Target, leucine--tRNA ligase from an Oscillospiraceae bacterium: MTGKMACQNDWPSFDETKTAAATVEMAVQVGGKLKGTVILPADCDEETVKSAALKVEKVQKAAEGMQIVKTIYIKNRLINLIVKPQ

Starting antibody Fv, numbered sequentially along each chain: VH: EVQLVESGPALVKPTQTLTLTCSFSGFSLSDEGFILSWIRQPPGKALEWLALIIDQEYEDYITYSSSLKTRLTISKDTSKSQVVLTMTNMDPVDTATYYCARATFLDPRNRIGLALWGRGTLVTVSS VL: QPVLTQPPSASGTPGQRVTISCSGSSSDVFDFGISWYQQVPGTAPKLLIYGNNKRPSGVPDRFSGSKSATSASLAISGLQSEDEADYYCAALVWNLEVAVVFGGGTKLTVL

Predicted complex (target, then binder):
Amino acid sequence: MTGKMACQNDWPSFDETKTAAATVEMAVQVGGKLKGTVILPADCDEETVKSAALKVEKVQKAAEGMQIVKTIYIKNRLINLIVKPQ
Amino acid sequence: EVQLVESGPALVKPTQTLTLTCSFSGFSLSDEGFILSWIRQPPGKALEWLALIIDQEYEDYITYSSSLKTRLTISKDTSKSQVVLTMTNMDPVDTATYYCARATFLDPRNRIGLALWGRGTLVTVSS
Amino acid sequence: QPVLTQPPSASGTPGQRVTISCSGSSSDVFDFGISWYQQVPGTAPKLLIYGNNKRPSGVPDRFSGSKSATSASLAISGLQSEDEADYYCAALVWNLEVAVVFGGGTKLTVL
Repeated sequence: MTGKMACQNDWPSFDETKTAAATVEMAVQVGGKLKGTVILPADCDEETVKSAALKVEKVQKAAEGMQIVKTIYIKNRLINLIVKPQ
Repeated sequence: EVQLVESGPALVKPTQTLTLTCSFSGFSLSDEGFILSWIRQPPGKALEWLALIIDQEYEDYITYSSSLKTRLTISKDTSKSQVVLTMTNMDPVDTATYYCARATFLDPRNRIGLALWGRGTLVTVSS
Repeated sequence: QPVLTQPPSASGTPGQRVTISCSGSSSDVFDFGISWYQQVPGTAPKLLIYGNNKRPSGVPDRFSGSKSATSASLAISGLQSEDEADYYCAALVWNLEVAVVFGGGTKLTVL
């Protein structure tokens, strides 16, 4: 286990041997509209998924001139960045 | 097996606070996103959306109908498998059947609809 | 705040095709997908169509949905007397604040 860790390895809440290799594809939305996907380990926390979502090119484009006012994360399924004009 | 059941008083006096409970069973919160909405319908009238709650890791996401926002509070108690709606300052115009309904993701493209409804509970507001 | 508008009533005779329209104030609401609900008087609404044109399991294929940029339609072919009900279009919108938007409903009478 060198340099690659599951998102929840710091928490005692699950069996690392069952989750260490699993990945999921999650939808990334801005204002409820699909802008891309991210592939991450299962059961990532919201902050990890949001950081990955913000690296997606179509997300960056959709967020130009916008302020993120809320994040809606449904674990292993989607993250939606709710925005308003700056 | 999979059920939503509304409960609360059938009769409320004007100015009182209404408390409604939606009890759910037969599904796991961890399997899919949990999105629950309250809707009412005055007799012979249209459906009116009231409030929505989305289960989230740190803080649940909650929204209310803008016209009723100051009178509504929604909360969730996962240990009891319940969602509670409180509506203050009841008036005879608030007489309606009150429903809870679960929005579900219905296919792999995350398309959504209110697929599961409780039977509704009639609340009459009268002196 | 988006608004969905339906005609207050519709009618048809058994065996005919009837359409019920649902129009919106902007195209944004239709990007989230329109759902349709059937409500027989005295019962809870039942999901009939989601995602503009998809049927959940158990809904007959004589019910169909379609949409354009600012309107949606429910079509009922081979109209039957038990189709007499109220029909609502709706959307779960993920705008600045997440909301459910219902149309005003259409009372369908089977003549």

Every structure and outcome here was predicted by computation, and none was measured.

## Trial 1

Within the binder, the heavy-chain substitutions H:Tyr58Asp and H:Arg111Leu greatly decreased predicted affinity for the target. Neither original residue had touched the target steadily, and the variant had no reliable pose, so contacts could not explain the loss. The starting design remained the template, the best so far.

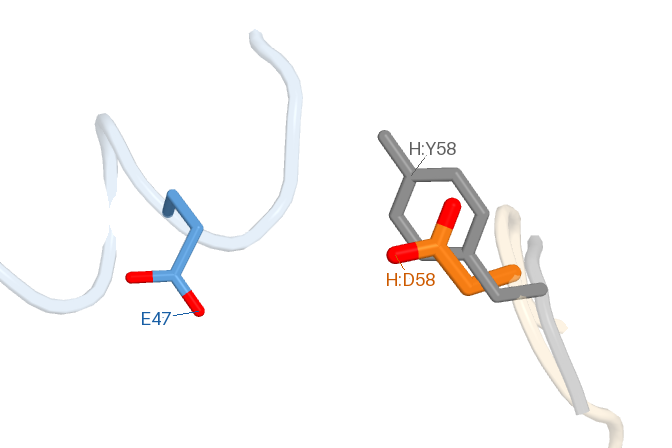
H:Tyr58Asp near target Glu47, with the old side chain gray, the new one orange and the target blue. In every panel, a dashed line is a polar contact in that particular model; some don't hold up in repeat predictions, and the text doesn't count them.

## Trial 2

The prediction was that H:Phe105Tyr with H:Asp107Glu weakened binding severely. In CDR-H3, H:Phe105 had rested against Ile74, Arg77 and Leu78 (unprefixed residues are the target's), while H:Asp107 only grazed Arg77. A hydroxyl may have suited that largely greasy patch poorly, but the variant could not be placed with confidence.

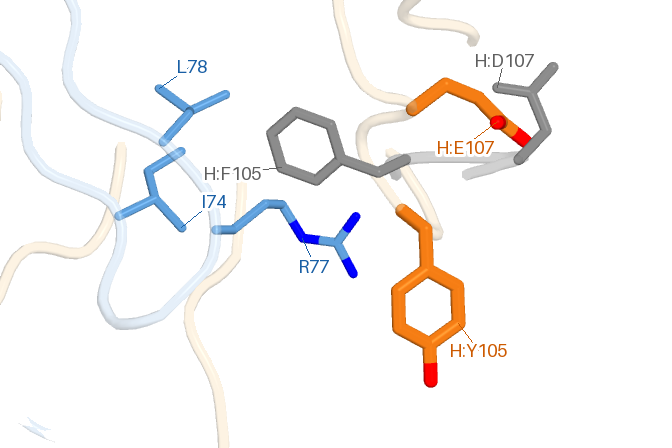
H:Phe105Tyr and H:Asp107Glu laid onto the template's pose, beside Ile74, Arg77 and Leu78.

## Trial 3

The light-chain variant L:Gly33Asp with L:Trp94Leu was expected to bind more tightly, and it became the template. L:Trp94 had leaned on Ile72, whereas the leucine hydrogen-bonded through its backbone to Asn80. Neither residue at L:33 made steady contact.

Elsewhere, H:Arg109 gained a salt bridge with Glu25, H:Asn110 bonded to that residue's backbone, and L:Leu96 met Lys70. Perhaps a smaller side chain let the loops settle closer.

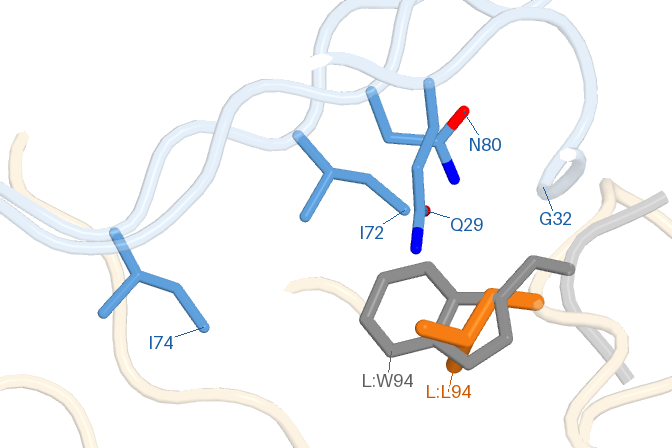
L:Trp94Leu among Gly32, Ile72, Ile74 and Asn80.

## Trial 4

Judged against the new template, H:Phe105Tyr with L:Leu96Phe had a far looser predicted hold. No dependable pose showed what became of the packing of H:Phe105, or that of L:Leu96 against Lys70 and Ile82. Tyrosine at H:105 had fared badly again, making it a suspect, though it was never tested alone.

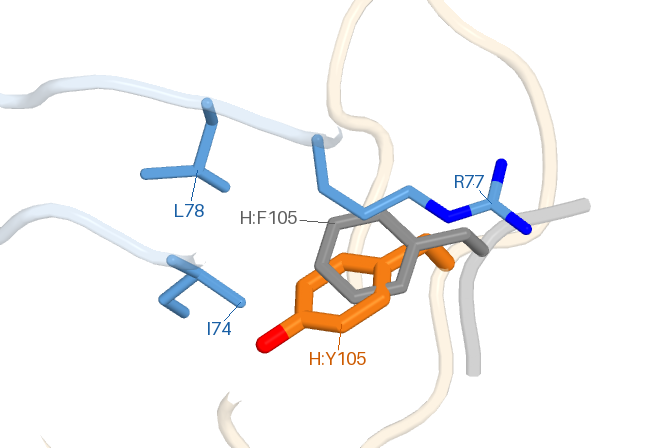
H:Phe105Tyr beside Ile74, Arg77 and Leu78.

## Trial 5

H:Arg109Leu with H:Ile112Met left predicted affinity about the same, and the template stayed. The leucine gave up arginine's salt bridge with Glu25 and only brushed Ala27 and Thr37. Methionine, however, lay against Leu78, which isoleucine had scarcely reached. The loss and gain may have cancelled.

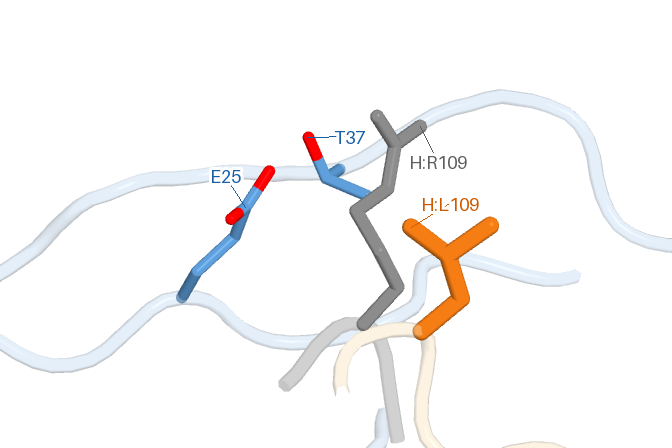
H:Arg109Leu near Glu25 and Thr37.

## Trial 6

By the model's estimate, H:Tyr58Asp with L:Phe32His left binding essentially unchanged, so neither was kept. Histidine covered Gly32 and Lys33 as phenylalanine had, and H:58 lost only a faint touch on Glu46. This tolerance for H:Asp58 cast suspicion on H:Arg111Leu in trial 1, although the template had since changed.

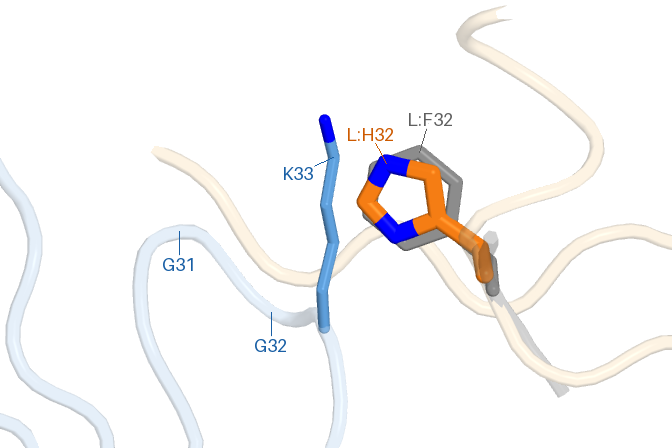
L:Phe32His beside Gly31, Gly32 and Lys33.

## Trial 7

The H:Phe105Met and L:Phe32Ala variant was expected to bind far less tightly than the template. Methionine still reached Ile74, Arg77 and Leu78, but alanine let go of Gly32 and Lys33. Despite new contacts elsewhere, H:Arg109 and H:Asn110 lost their polar links to Glu25, and H:Asn110 a hydrogen bond to Arg77. Either missing ring might have unsettled the fit.

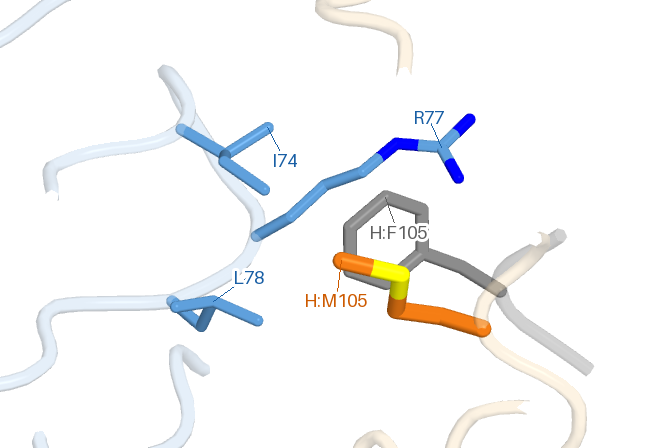
H:Phe105Met against Ile74, Arg77 and Leu78.

## Trial 8

With L:Asp31Glu and L:Phe32His, the modelled hold was firmer, and both entered the template. In CDR-L1, glutamate kept aspartate's salt bridge and packing with Lys33. Histidine preserved the ring's packing and added a hydrogen bond to the Gly32 backbone, which phenylalanine cannot offer. That bond had been absent in trial 6, so the longer acid may have helped position the ring.

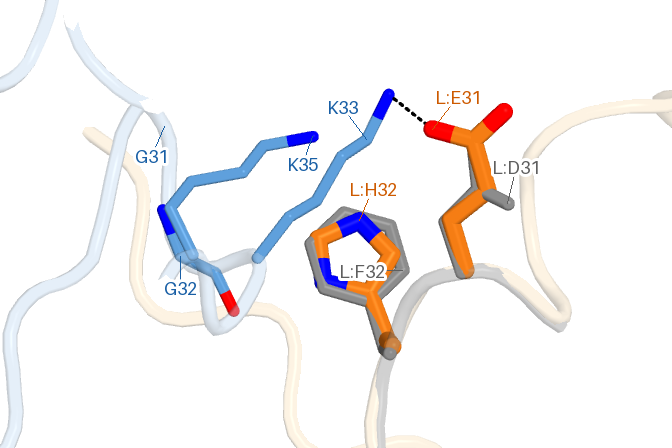
L:Phe32His and L:Asp31Glu near Gly31, Gly32, Lys33 and Lys35.

## Trial 9

Within CDR-H3, H:Phe105Ile and H:Pro108Val sharply decreased computed affinity. Isoleucine retained Arg77 but lost Ile74 and Leu78, and valine lost proline's light touch on Glu25. H:Glu32 gained a salt bridge with Arg77, but the H:Arg109 bridge, an H:Asn110 bond to Arg77 and H:Ile54's packing on Ile74 disappeared. Isoleucine was probably too short, and removing proline may have loosened the loop.

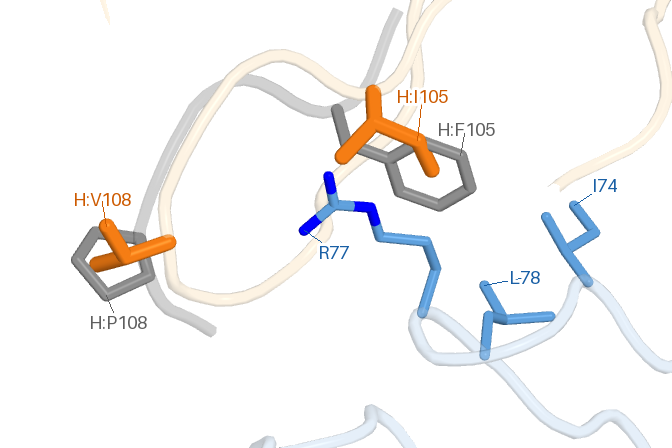
H:Phe105Ile and H:Pro108Val near Ile74, Arg77 and Leu78.

## Trial 10

The model suggested that H:Phe105Arg with L:Leu94Tyr weakened binding greatly. With no trustworthy pose, any explanation was conjecture. Arginine would have brought positive charge beside Arg77, while tyrosine restored bulk where leucine had bonded through its backbone to Asn80.

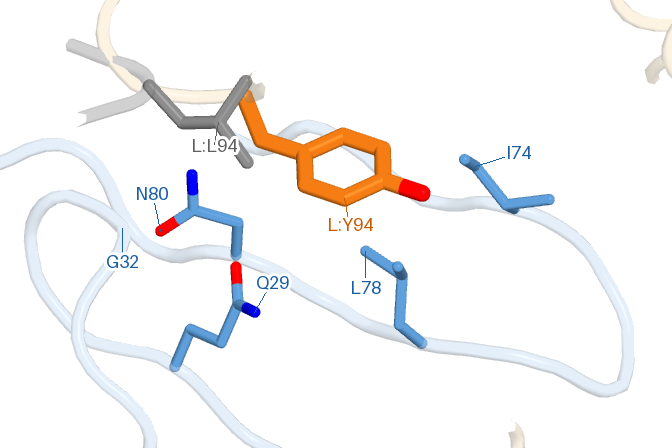
L:Leu94Tyr among Gln29, Gly32, Leu78 and Asn80.

## Trial 11

The H:Thr104Glu and H:Asn110Gln variant was predicted to bind more tightly and took over as the template. Neither residue at H:104 touched the target steadily. The longer amide at H:110 still bonded to the Glu25 backbone and engaged the Arg77 side chain, but lost asparagine's bond to the Arg77 backbone. H:Gln56 gained packing on Ile72. These small shifts did not clearly explain the improvement.

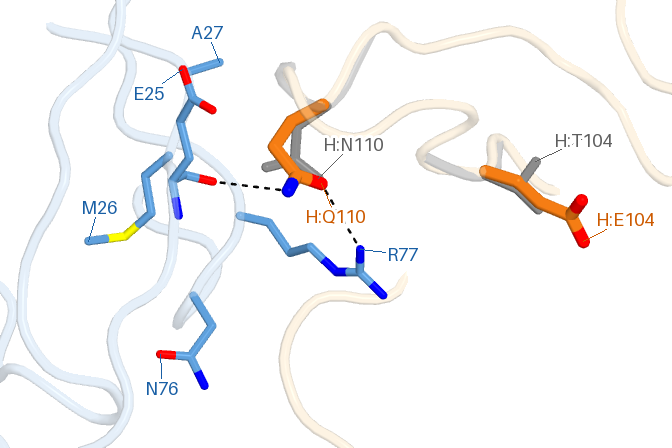
H:Asn110Gln and H:Thr104Glu, with Glu25, Met26, Ala27 and Arg77.

## Trial 12

Against this template, H:Ile35Val with H:Arg109Ala had a looser predicted hold. Valine only skimmed Ile74, where isoleucine had packed, and alanine withdrew similarly from Thr37. H:Arg111 also came off Leu34. Both substitutions shortened side chains, plausibly leaving gaps at the interface.

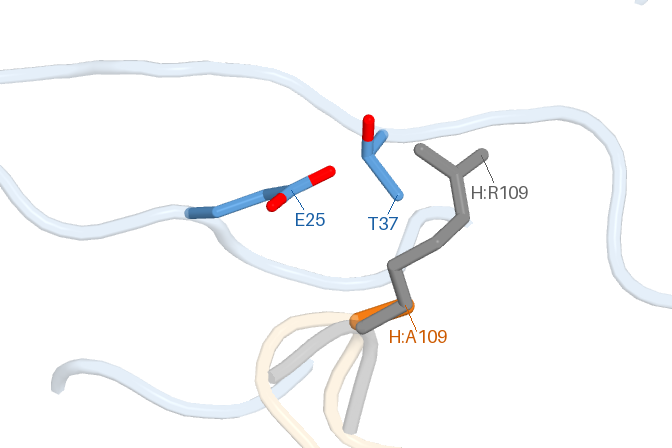
H:Arg109Ala near Glu25 and Thr37.

## Trial 13

H:Asp60Glu with L:Val93Pro markedly decreased predicted affinity. Locally, little changed: H:60 lost a marginal contact with Lys70, and proline grazed Gly31 and Gly32 as valine had, along with Asn80.

Farther away, H:Gln56 moved from Ile72 to Tyr73, H:Glu57 paired with Lys75, and H:Arg111 left Leu34. H:Glu59 approached the like-charged Glu46, and that repulsion, or proline's constraint on CDR-L3, may have contributed.

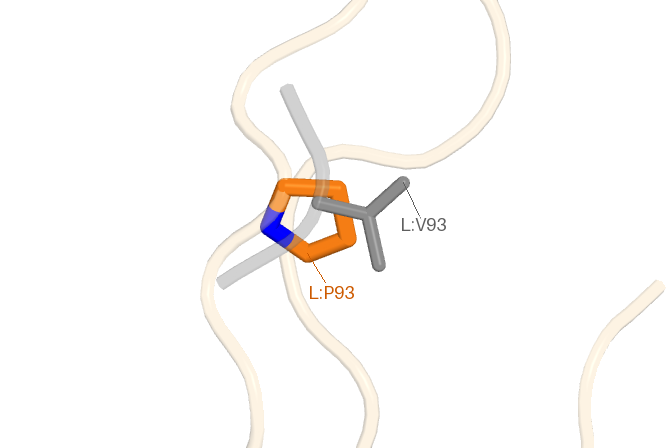
L:Val93Pro, with no target residue close enough to be drawn.

## Trial 14

The prediction for H:Asp60Trp with L:Leu96Lys was much weaker binding. Tryptophan found no steady contact. Leucine had nestled against Lys70 and Ile82, whereas lysine barely reached Ile82, perhaps repelled by Lys70 and ill suited to a nonpolar surface. H:Gln56, H:Gln110 and H:Arg111 also lost their links to Ile72, Glu25 and Leu34, respectively.

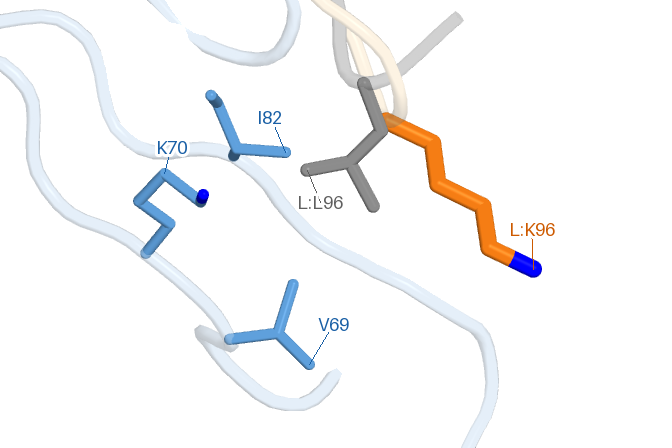
L:Leu96Lys near Val69, Lys70 and Ile82.

## Trial 15

The H:Gly33Ser and H:Gln110Gly variant was expected to bind far less tightly. Serine, like glycine before it, only brushed Ile74. At H:110, glycine lost the hydrogen bonds to Glu25 and Arg77 and the packing on Arg77, while neighbouring H:Arg111 slipped off Leu34. Removing the amide seemed the likelier cause.

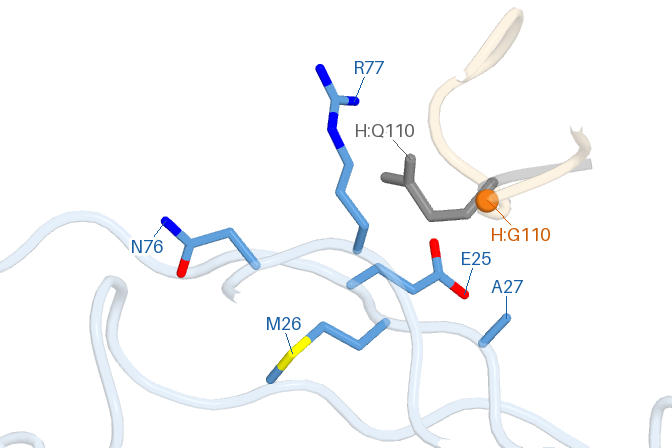
H:Gln110Gly near Glu25, Met26, Ala27 and Arg77.

## Trial 16

With H:Gln56Thr and H:Glu59Asp, the computed hold was firmer, and both joined the template. Threonine packed against Tyr73, giving up glutamine's bond to that backbone and its contact with Ile72. Aspartate lost the salt bridge with Lys70.

In exchange, H:Glu57 paired with Lys75, H:Tyr61 bonded to the Thr71 backbone, and L:Asn95 met Gly31. The shorter side chains may have let CDR-H2 sit better along the target's strand.

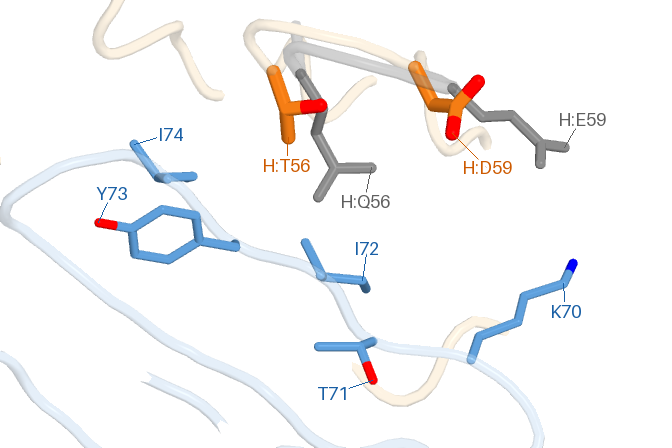
H:Gln56Thr and H:Glu59Asp along target residues Lys70 to Ile74.

## Trial 17

Within the light chain, L:Glu31Ala and L:Leu94Ile steeply decreased predicted affinity. Alanine still touched Lys33 but could form no salt bridge, while isoleucine kept the backbone bond to Asn80. Packing of L:Asn95 on Gly31, L:Leu96 on Ile72 and H:Arg111 on Leu34 vanished. The lost charge pair was a plausible cause, though isoleucine's branching may also have shifted the loop.

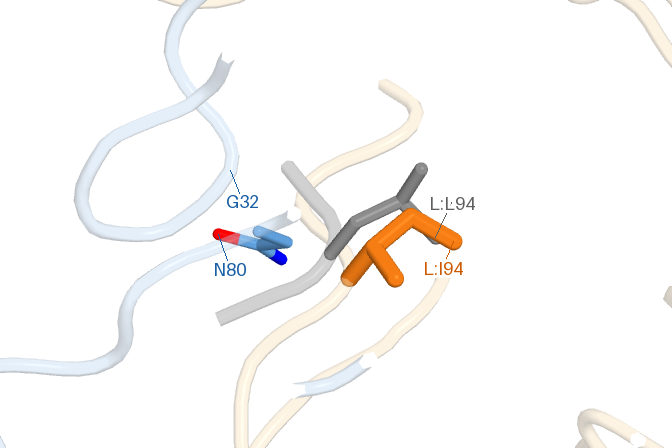
L:Leu94Ile near Gly32 and Asn80.

## Trial 18

The model indicated that H:Gly33Leu with H:Phe105Trp weakened binding greatly. Leucine gained packing on Ile74, and tryptophan kept Ile74 and Arg77 but lost Leu78. H:Thr56 left Tyr73, H:Tyr61 lost its Thr71 bond, and H:Arg109 left Thr37. The added bulk around Ile74 may have pushed the loops away.

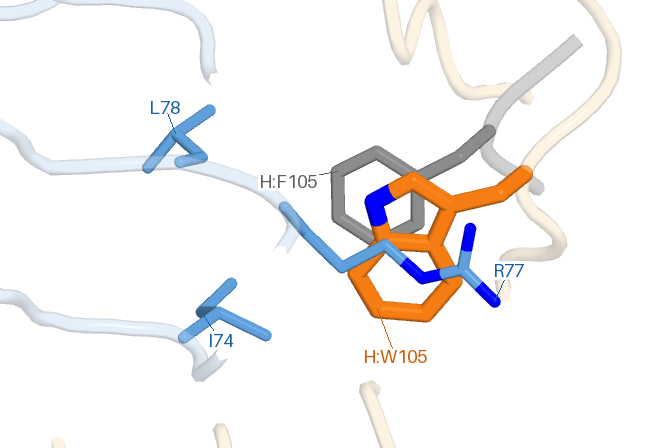
H:Phe105Trp beside Ile74, Arg77 and Leu78.

## The resulting design

The best design came from trial 16, with a confidently modelled interface and far stronger predicted binding than the start. It carried H:Gln56Thr, H:Glu59Asp, H:Thr104Glu, H:Asn110Gln, L:Asp31Glu, L:Gly33Asp, L:Phe32His and L:Trp94Leu.

Final sequence: VH: EVQLVESGPALVKPTQTLTLTCSFSGFSLSDEGFILSWIRQPPGKALEWLALIIDTEYDDYITYSSSLKTRLTISKDTSKSQVVLTMTNMDPVDTATYYCARAEFLDPRQRIGLALWGRGTLVTVSS VL: QPVLTQPPSASGTPGQRVTISCSGSSSDVFEHDISWYQQVPGTAPKLLIYGNNKRPSGVPDRFSGSKSATSASLAISGLQSEDEADYYCAALVLNLEVAVVFGGGTKLTVL

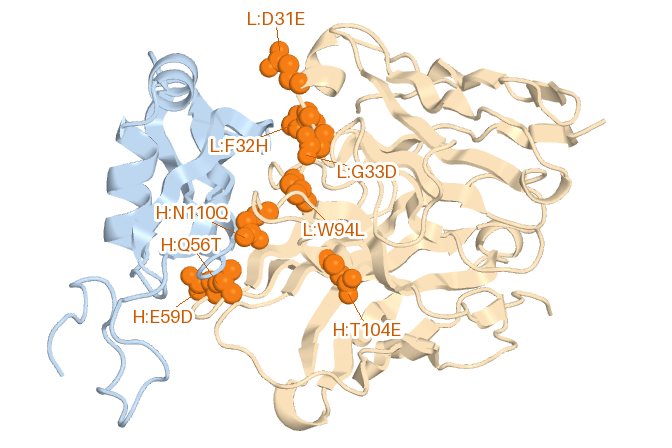
The final complex, with the target pale blue, the binder pale orange and side chains differing from the start as orange spheres.

## What the target wanted

Substitutions came in pairs, so individual preferences remained inferences. The predictions favored a close nonpolar fit: phenylalanine at H:105 against Ile74, Arg77 and Leu78, isoleucines at H:35 and H:54 on Ile74, H:Tyr61 over Lys70 and Ile72, and leucine at L:96 against Lys70, Ile72 and Ile82.

Around that core, they favored acids facing the target's bases, with L:Glu31 and L:Asp28 at Lys33, H:Glu57 at Lys75 and H:Glu32 at Arg77. They also favored an amide at H:110 between Glu25 and Arg77, histidine at L:32 bonding to Gly32, leucine at L:94 by Asn80, and threonine at H:56 on Tyr73. H:Arg111 on Leu34 appeared worth keeping, while H:Arg109's bridge to Glu25 seemed more negotiable.

The predictions argued against replacing H:Phe105, since every variant that did so fared far worse. They also disfavored crowding Ile74, placing positive charge beside Lys70, and trimming contacting side chains to alanine or glycine.